Target, the death domain-containing protein CRADD from Octopus: MANKQQLRNSIKIKRCREDLVQGLDDVTIKNMVDHFLSQSFITSEEKNVIQAKETEQEKARKLLDVIHRKVESQDKQNKSKLFNGFVKCLREHNPSLATTVENADDSVPNDESVPNDELDIDNILERVKNIDLNEKMLNRILMRMGSGWESVASELGIESIKIDNVRQDNPYCTHNQKFEAFNSWRKKQAHGRGALKKLIKAIYYCSVNCNVNMNKILECIEDP

Starting nanobody (VHH): QVQLVESGGGLVQAGGSLRLSCAASGSIANSIRVGWYRQAPGKQRELVAAISLSNKITYADSVKGRFTLSRDNAKNTVYLQMNSLKPEDTAVYYCNVRQDEEYWGQGTQVTVSS

This is the structural model for those sequences.
């Protein structure tokens, strides 16, 4: 999704702030500012404030503050073009710094949750494809699934008659209903491989209707 | 099999800084957890900082605001910037990578003198 890439690009610039302040010179800053103005990413007032600073470091700091504000805007198209223009201008004058920015860590800070629809689910599924779904992990995942677990069960191919039976067998314990249904399904999966991937994919697909926090689901995999 | 080599540990005065590095022999971009743990004498190994499967960074409460975890995917390297060090931070620091298996480095000693 374009929004996921925009968040990651913003994080890259933020992570490189000290390197950028030390590495941006007047020529590079001027070229960036002129480019951003021509693309309407910044206003003439913002250009003037940046260029009015006394030192290259002060200009760089102000430029980066303006970029940070613009990248946090909700305009998806401008965010992508802004980052690409930033790196292009940087590469023309400092290729090693441009590479540093492009390769910078884009991990999200601890105090920020990643919304479900902003997760890179294809990458997550690739990373978990060889992780076994054992009973302990299944139990933890099921504790994080609320209402709508039946939709996830159906997505995995668990028959409606099975869902009805587990409800009849466990009329006052929803967790036992879920466990019986999903553990039966898990045992039918060849050698336990791929079951976790299938389960996470099904939960994600149903996540709009299941009121589930995917971050909490993924934590169940990460813990021993 | 991924091999992890820590560096950057040592002796430092309270209030000082150290930067730990962990070089991996293979790609860490496909890991479900990447981070640092520490173990002080007579204590259990505890989490210091880790990048999760959702790309969220978690810090132990005792180091939040003082330590910064980062990684360079092109170099398969994980860093721990430790600022405002306290004697309580004295421990062996272990690099950790979880993929289908858990991988640990040999550990690097950090000693903070008062």

The site combined helical stretches around target R127 and E222 with a neighbouring loop. The binder's CDR1 lay against target R127, while L53 in CDR2 nestled among target I124, R127, V128, L218 and E222. Binder N55 and I57 made backbone hydrogen bonds with the target loop around V108 and N110.

Residues are numbered sequentially along each chain, not by an antibody scheme. All structures and binding outcomes are computed predictions about the interface, untested by experiment.

## Candidate 1: positions 30, 54 and 98

N30D, S54W and R98L, one mutation in each CDR, greatly reduced predicted binding relative to the start. N30 had rested on target R127, S54 had hydrogen-bonded to target N215, and R98 had only grazed the surface. The mutant could not be placed reliably. Tryptophan may have been too bulky beside L53, but the effects could not be separated.

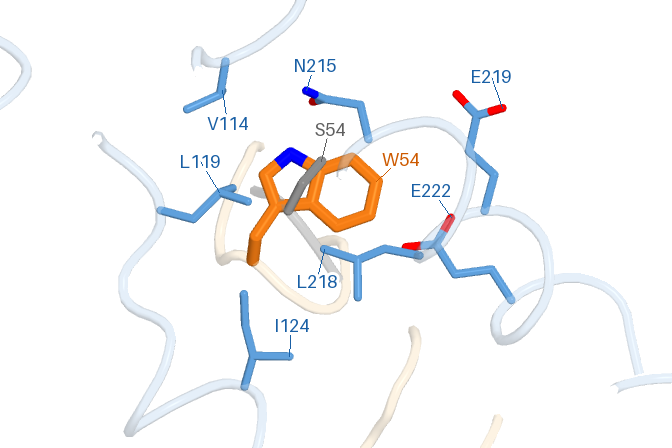
S54W, with the old side chain gray, the new one orange and target residues, including L119, N215 and L218, blue. Throughout, dashed lines are the polar contacts of just the one model drawn; the discussion ignores those that don't recur across predictions.

## Candidate 2: positions 55 and 56

With N55D and K56R in CDR2, predicted binding was essentially unchanged. D55 kept the backbone bond to target V108 and added salt bridges to target R8 and R127. K56 had lain against target N110; R56 bonded to that residue's backbone and paired with target E219. These complementary charges brought no clear benefit, which the contacts did not explain, and neither mutation was kept.

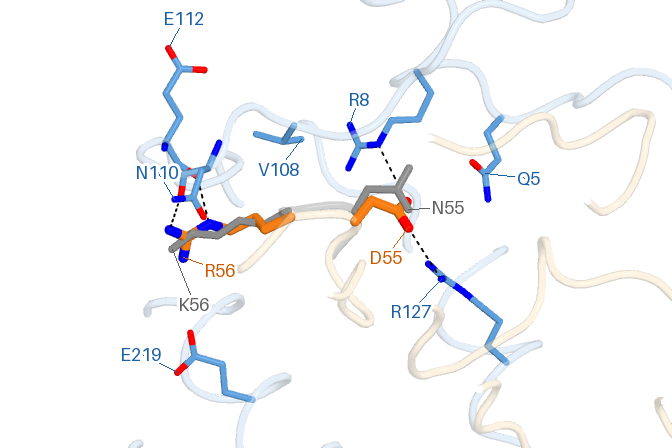
N55D and K56R with target R8, V108, N110, R127 and E219.

## Candidate 3: positions 29, 30 and 54

A29W and N30W in CDR1, with S54Q in CDR2, sent computed binding sharply down. No dependable pose emerged to show what replaced the contacts of A29 and N30 with target R127, or of S54 with target N215. All three side chains grew, so crowding was a plausible cause. The starting design stayed.

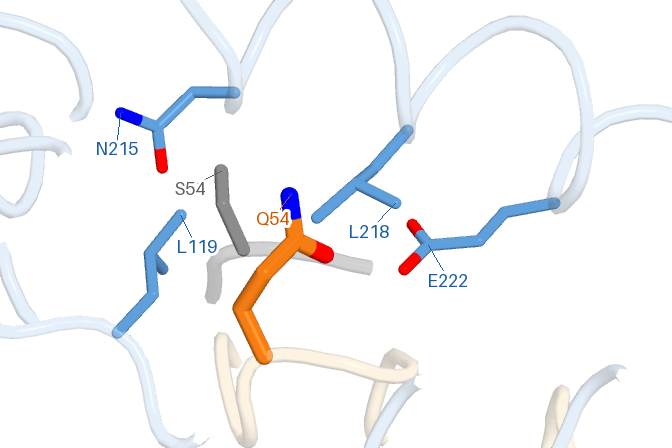
S54Q with target L119, N215, L218 and E222.

## Candidate 4: positions 30, 51 and 56

N30Y, I51Q and K56S left predicted affinity about level. Y30 spread across target E126 as well as R127. However, Q51 lost the isoleucine's contact with target S107, and S56 only brushed the loop where lysine had met target N110. Framework R71 and A74 also lost interactions with target D105 and N103. Gains and losses may have cancelled, and nothing was carried forward.

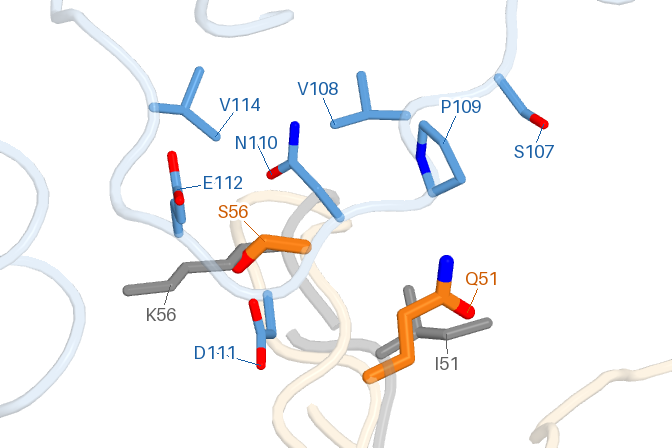
I51Q and K56S with target S107, V108, N110 and E112.

## Candidate 5: positions 53, 54 and 99

After L53D and S54N in CDR2 and Q99E in CDR3, predicted affinity decreased steeply. The mutant had no credible docked position and was dropped. L53 had filled a largely hydrophobic patch beside target E222, so aspartate there would probably sacrifice packing and bring like charges together. That was the likeliest cause, although S54's bond to target N215 and Q99's faint contact with target I131 were also at stake.

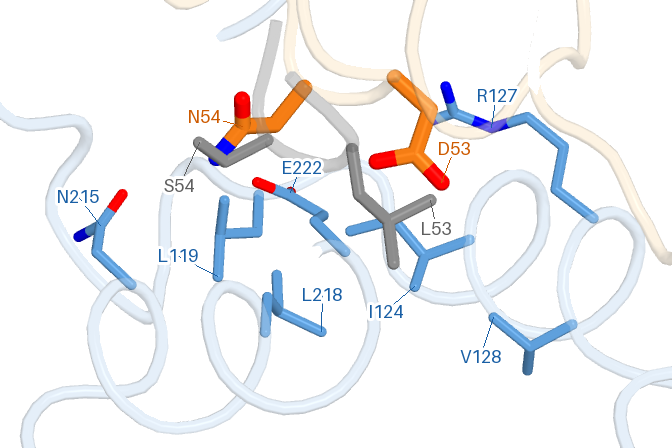
L53D and S54N, laid onto the earlier design's pose, with target I124, R127, V128, N215, L218 and E222.

## Candidate 6: positions 30, 54 and 99

N30L, S54T and Q99T improved predicted binding, and this became the best design so far. T54 exchanged the serine's hydrogen bond to target N215 for packing against target L119 and L218. L30 still leaned on target R127, and T99 still only skimmed target I131. Elsewhere, binder I32 reached target I131 and binder D100 reached target N130. Threonine's extra methyl group plausibly suited the two leucines without crowding them, though it was not tested alone.

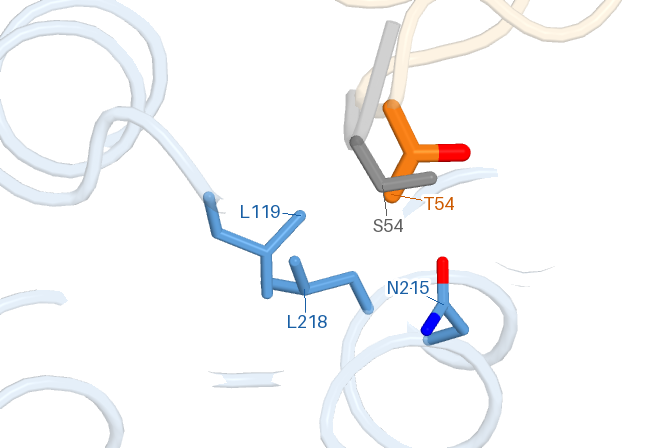
S54T with target L119, N215 and L218.

## Candidate 7: positions 31 and 56

With S31A in CDR1 and K56S in CDR2, computed binding went up, and both were kept. A31 preserved the hydrogen bond to target R127, which came from the backbone and needed no hydroxyl. Position 56 moved from target V108 to E112 as the pose shifted, and binder D100 left target N130. Smaller side chains may have let the binder settle differently, but K56S had brought no net gain with its partners in candidate 4.

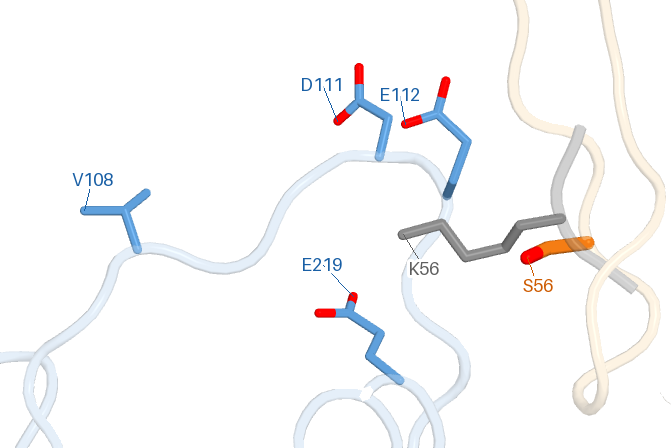
K56S with target V108, D111, E112 and E219.

## Candidate 8: positions 29 and 55

The pair A29Y and N55S reduced predicted binding and was discarded. A29 had scarcely met target R127, whereas Y29 touched target N103 and hydrogen-bonded to N123. S55 traded the asparagine's bond to target R127 for bonds to target D106 and V108. The pose moved, bringing binder I57 back against target S107 and V108. These added contacts perhaps failed to make up for the looser hold on R127.

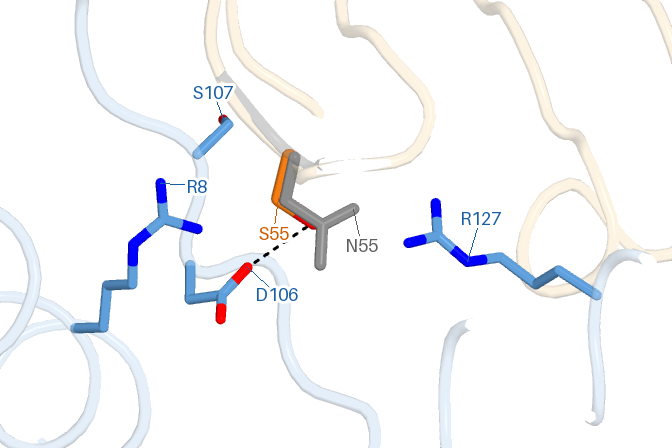
N55S, with the old binder laid onto the new pose, and target R8, D106, S107 and R127.

## Candidate 9: positions 33, 52 and 99

R33N, S52H and T99I made no appreciable difference to computed binding. R33 had bonded to the backbone of target E222, and N33 also bonded to that residue. H52 added a hydrogen bond and packing there, where serine had hardly reached. I99 stayed at the fringe of target I131, and binder T54 gained contact with target N215. More bonding around E222 apparently offered little in this combination, so candidate 7 stood.

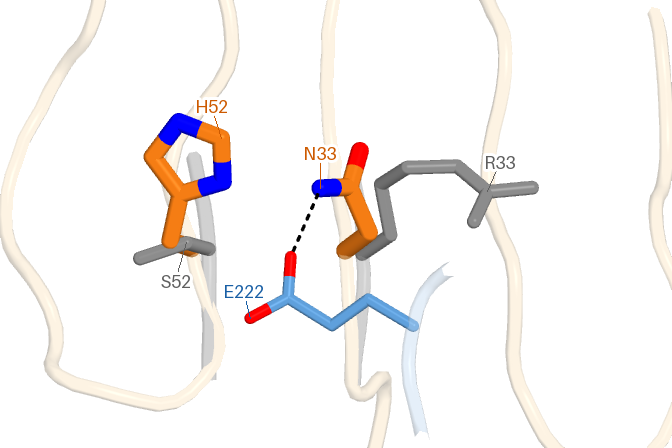
R33N and S52H with target E222.

## Candidate 10: positions 32, 52 and 58

When I32V in CDR1 was combined with S52T and T58K in CDR2, predicted affinity increased, and all three were carried forward. V32 kept the packing on target R127 and I131. T52 turned the serine's marginal contacts into a backbone hydrogen bond to target R127 and packing against E222. T58 had lacked a steady partner, while K58 just reached the acidic target residues E219 and D223.

Nearby, binder R33 gained a salt bridge to target D223, T54 met target V114, and R98 bonded to the backbone of target I221. Binder R71 no longer sat near the like-charged target R127, though L53 lost target I124. Better seating and charge matching may both have contributed.

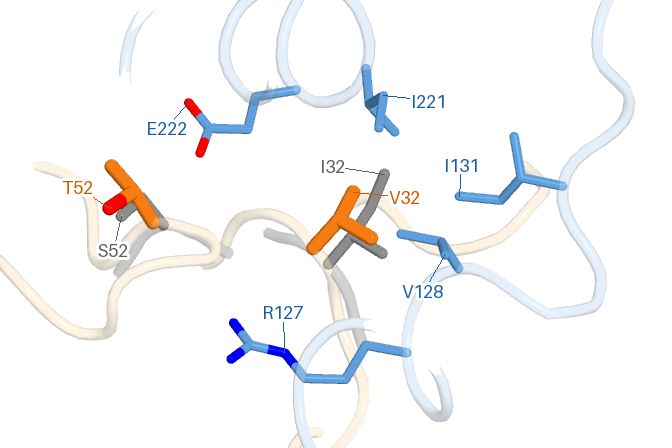
I32V and S52T with target R127, V128, I131, I221 and E222.

## Candidate 11: positions 55, 100 and 101

N55D, with D100E and E101N in CDR3, left predicted binding much as it was. D55 replaced a hydrogen bond to target R127 with salt bridges to target R8 and R127, and its backbone bonded to target S107 and V108. The longer E100 touched target N130 as well as I131, while position 101 remained unengaged. Binder K58 also paired with target E219 and E222. The richer contacts did not account for the flat result, and the mutations were set aside.

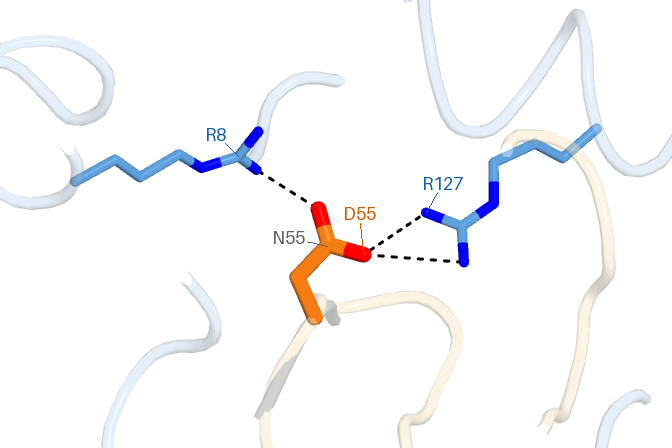
N55D, with the old binder laid onto the new pose, and target R8 and R127.

## Candidate 12: positions 30, 58 and 100

L30S, K58E and D100E caused a large decrease in predicted affinity and were not kept. S30 gave up most of the leucine's packing on target E126 and R127. E58 found no steady partner, possibly repelled by target E219 and D223, and position 100 slid from target I131 to N130. Binder T52 lost its bond to target R127, and R98 lost its hold on target I221 and P224. Since D100E had been tolerated in candidate 11, the other two mutations were the stronger suspects.

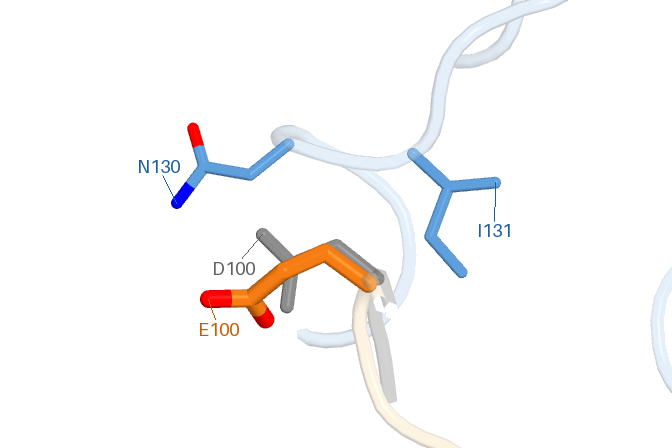
D100E, with the old binder laid onto the new pose, and target N130 and I131.

## Candidate 13: positions 33 and 98

With R33H in CDR1 and R98H in CDR3, computed binding went down. H33 lay against target E222 but lost the arginine's bond to that backbone and its salt bridge to target D223. H98 lost the bond to target I221 and the packing on P224, which binder E102 now touched. Histidine, shorter and mostly neutral, was probably a poor substitute at this acidic end of the target. Both arginines stayed.

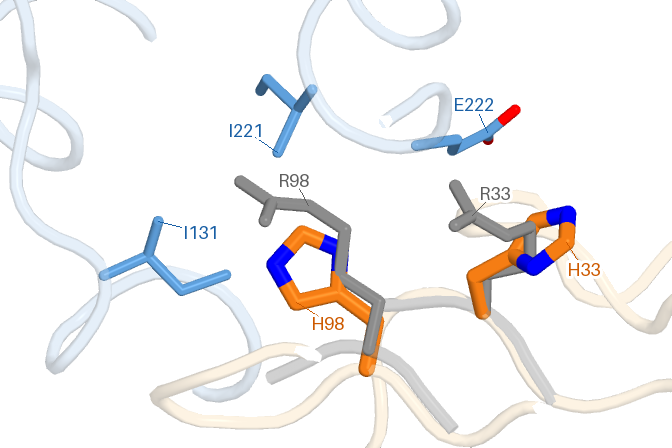
R33H and R98H, with the old binder laid onto the new pose, and target I131, I221 and E222.

## Candidate 14: positions 55, 100 and 102

N55D, D100E and E102D left predicted affinity roughly unchanged. D55 converted the hydrogen bond with target R127 into a salt bridge, E100 added target N130 to its I131 contact, and position 102 had no steady partner before or after. Binder R71 came close to target R127 again, and that repulsion may have offset any gain. Candidate 10 remained the best design so far.

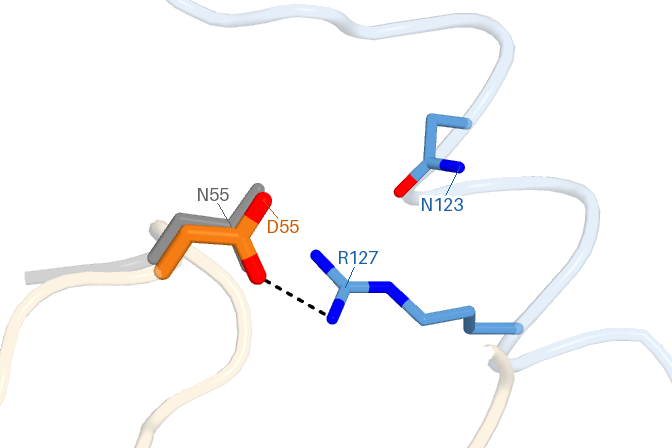
N55D with target N123 and R127.

## Candidate 15: positions 52, 56 and 57

Following T52Y, S56W and I57V, all in CDR2, predicted binding was reduced. Y52 retained the threonine's contacts with target R127 and E222. W56 lay on target V114 but gave up the serine's bond and packing at target E112, and V57 lost the isoleucine's light touch on that loop. Binder V32 left target I131, and R71 approached target R127. The two aromatic rings may have disturbed the fit.

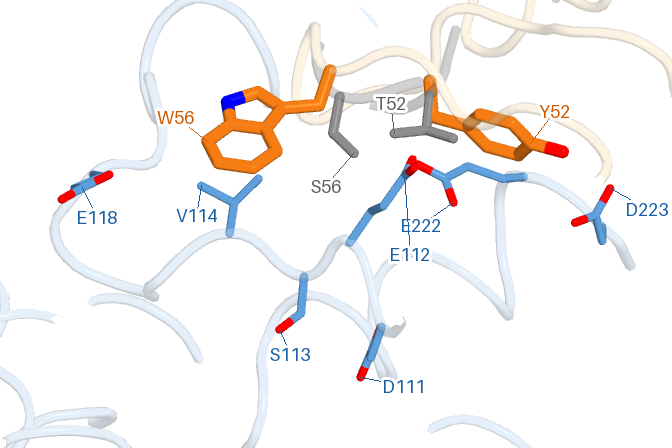
T52Y and S56W with target E112, V114, E222 and D223.

## The final design

Candidate 10 was the best overall: QVQLVESGGGLVQAGGSLRLSCAASGSIALAVRVGWYRQAPGKQRELVAAITLTNSIKYADSVKGRFTLSRDNAKNTVYLQMNSLKPEDTAVYYCNVRTDEEYWGQGTQVTVSS

It carried N30L, S31A, I32V, S52T, S54T, K56S, T58K and Q99T. Its predicted binding was greatly improved over the start, with moderate confidence in the modelled interface.

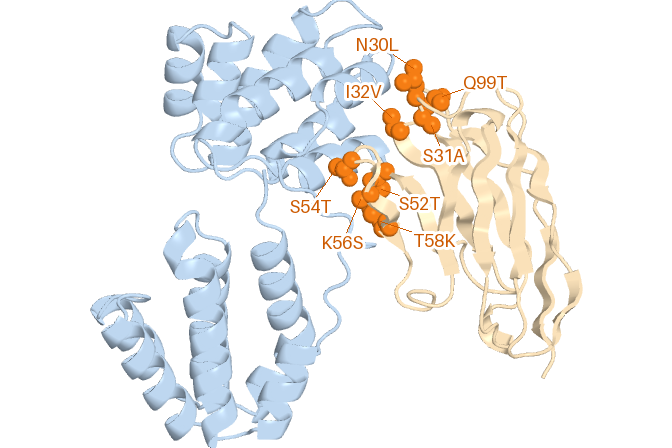
The final complex, with the target pale blue, the binder pale orange and side chains that differ from the start as orange spheres.

## What this target wants

The predictions favored a binder that held target R127 and E222 together, with L53 in the hydrophobic patch formed by target V128, L218 and I221. The backbones of binder positions 31, 52 and 53 bonded to R127, supported by nonpolar side chains at 30 and 32 and by asparagine or aspartate at 55. They also favored compact residues in CDR2 (threonine at 52 and 54, serine at 56) and long, positive side chains at 33, 58 and 98, facing the target's acidic end.

Predicted binding fell in combinations that put aspartate at 53, anything larger than threonine at 54, aromatics at 29, tyrosine at 52 with tryptophan at 56, serine at 30 or 55, glutamate at 58, or histidines at 33 and 98. Extra salt bridges from position 55 brought no net predicted gain. Because every candidate carried several mutations, these preferences for single positions remain inferences.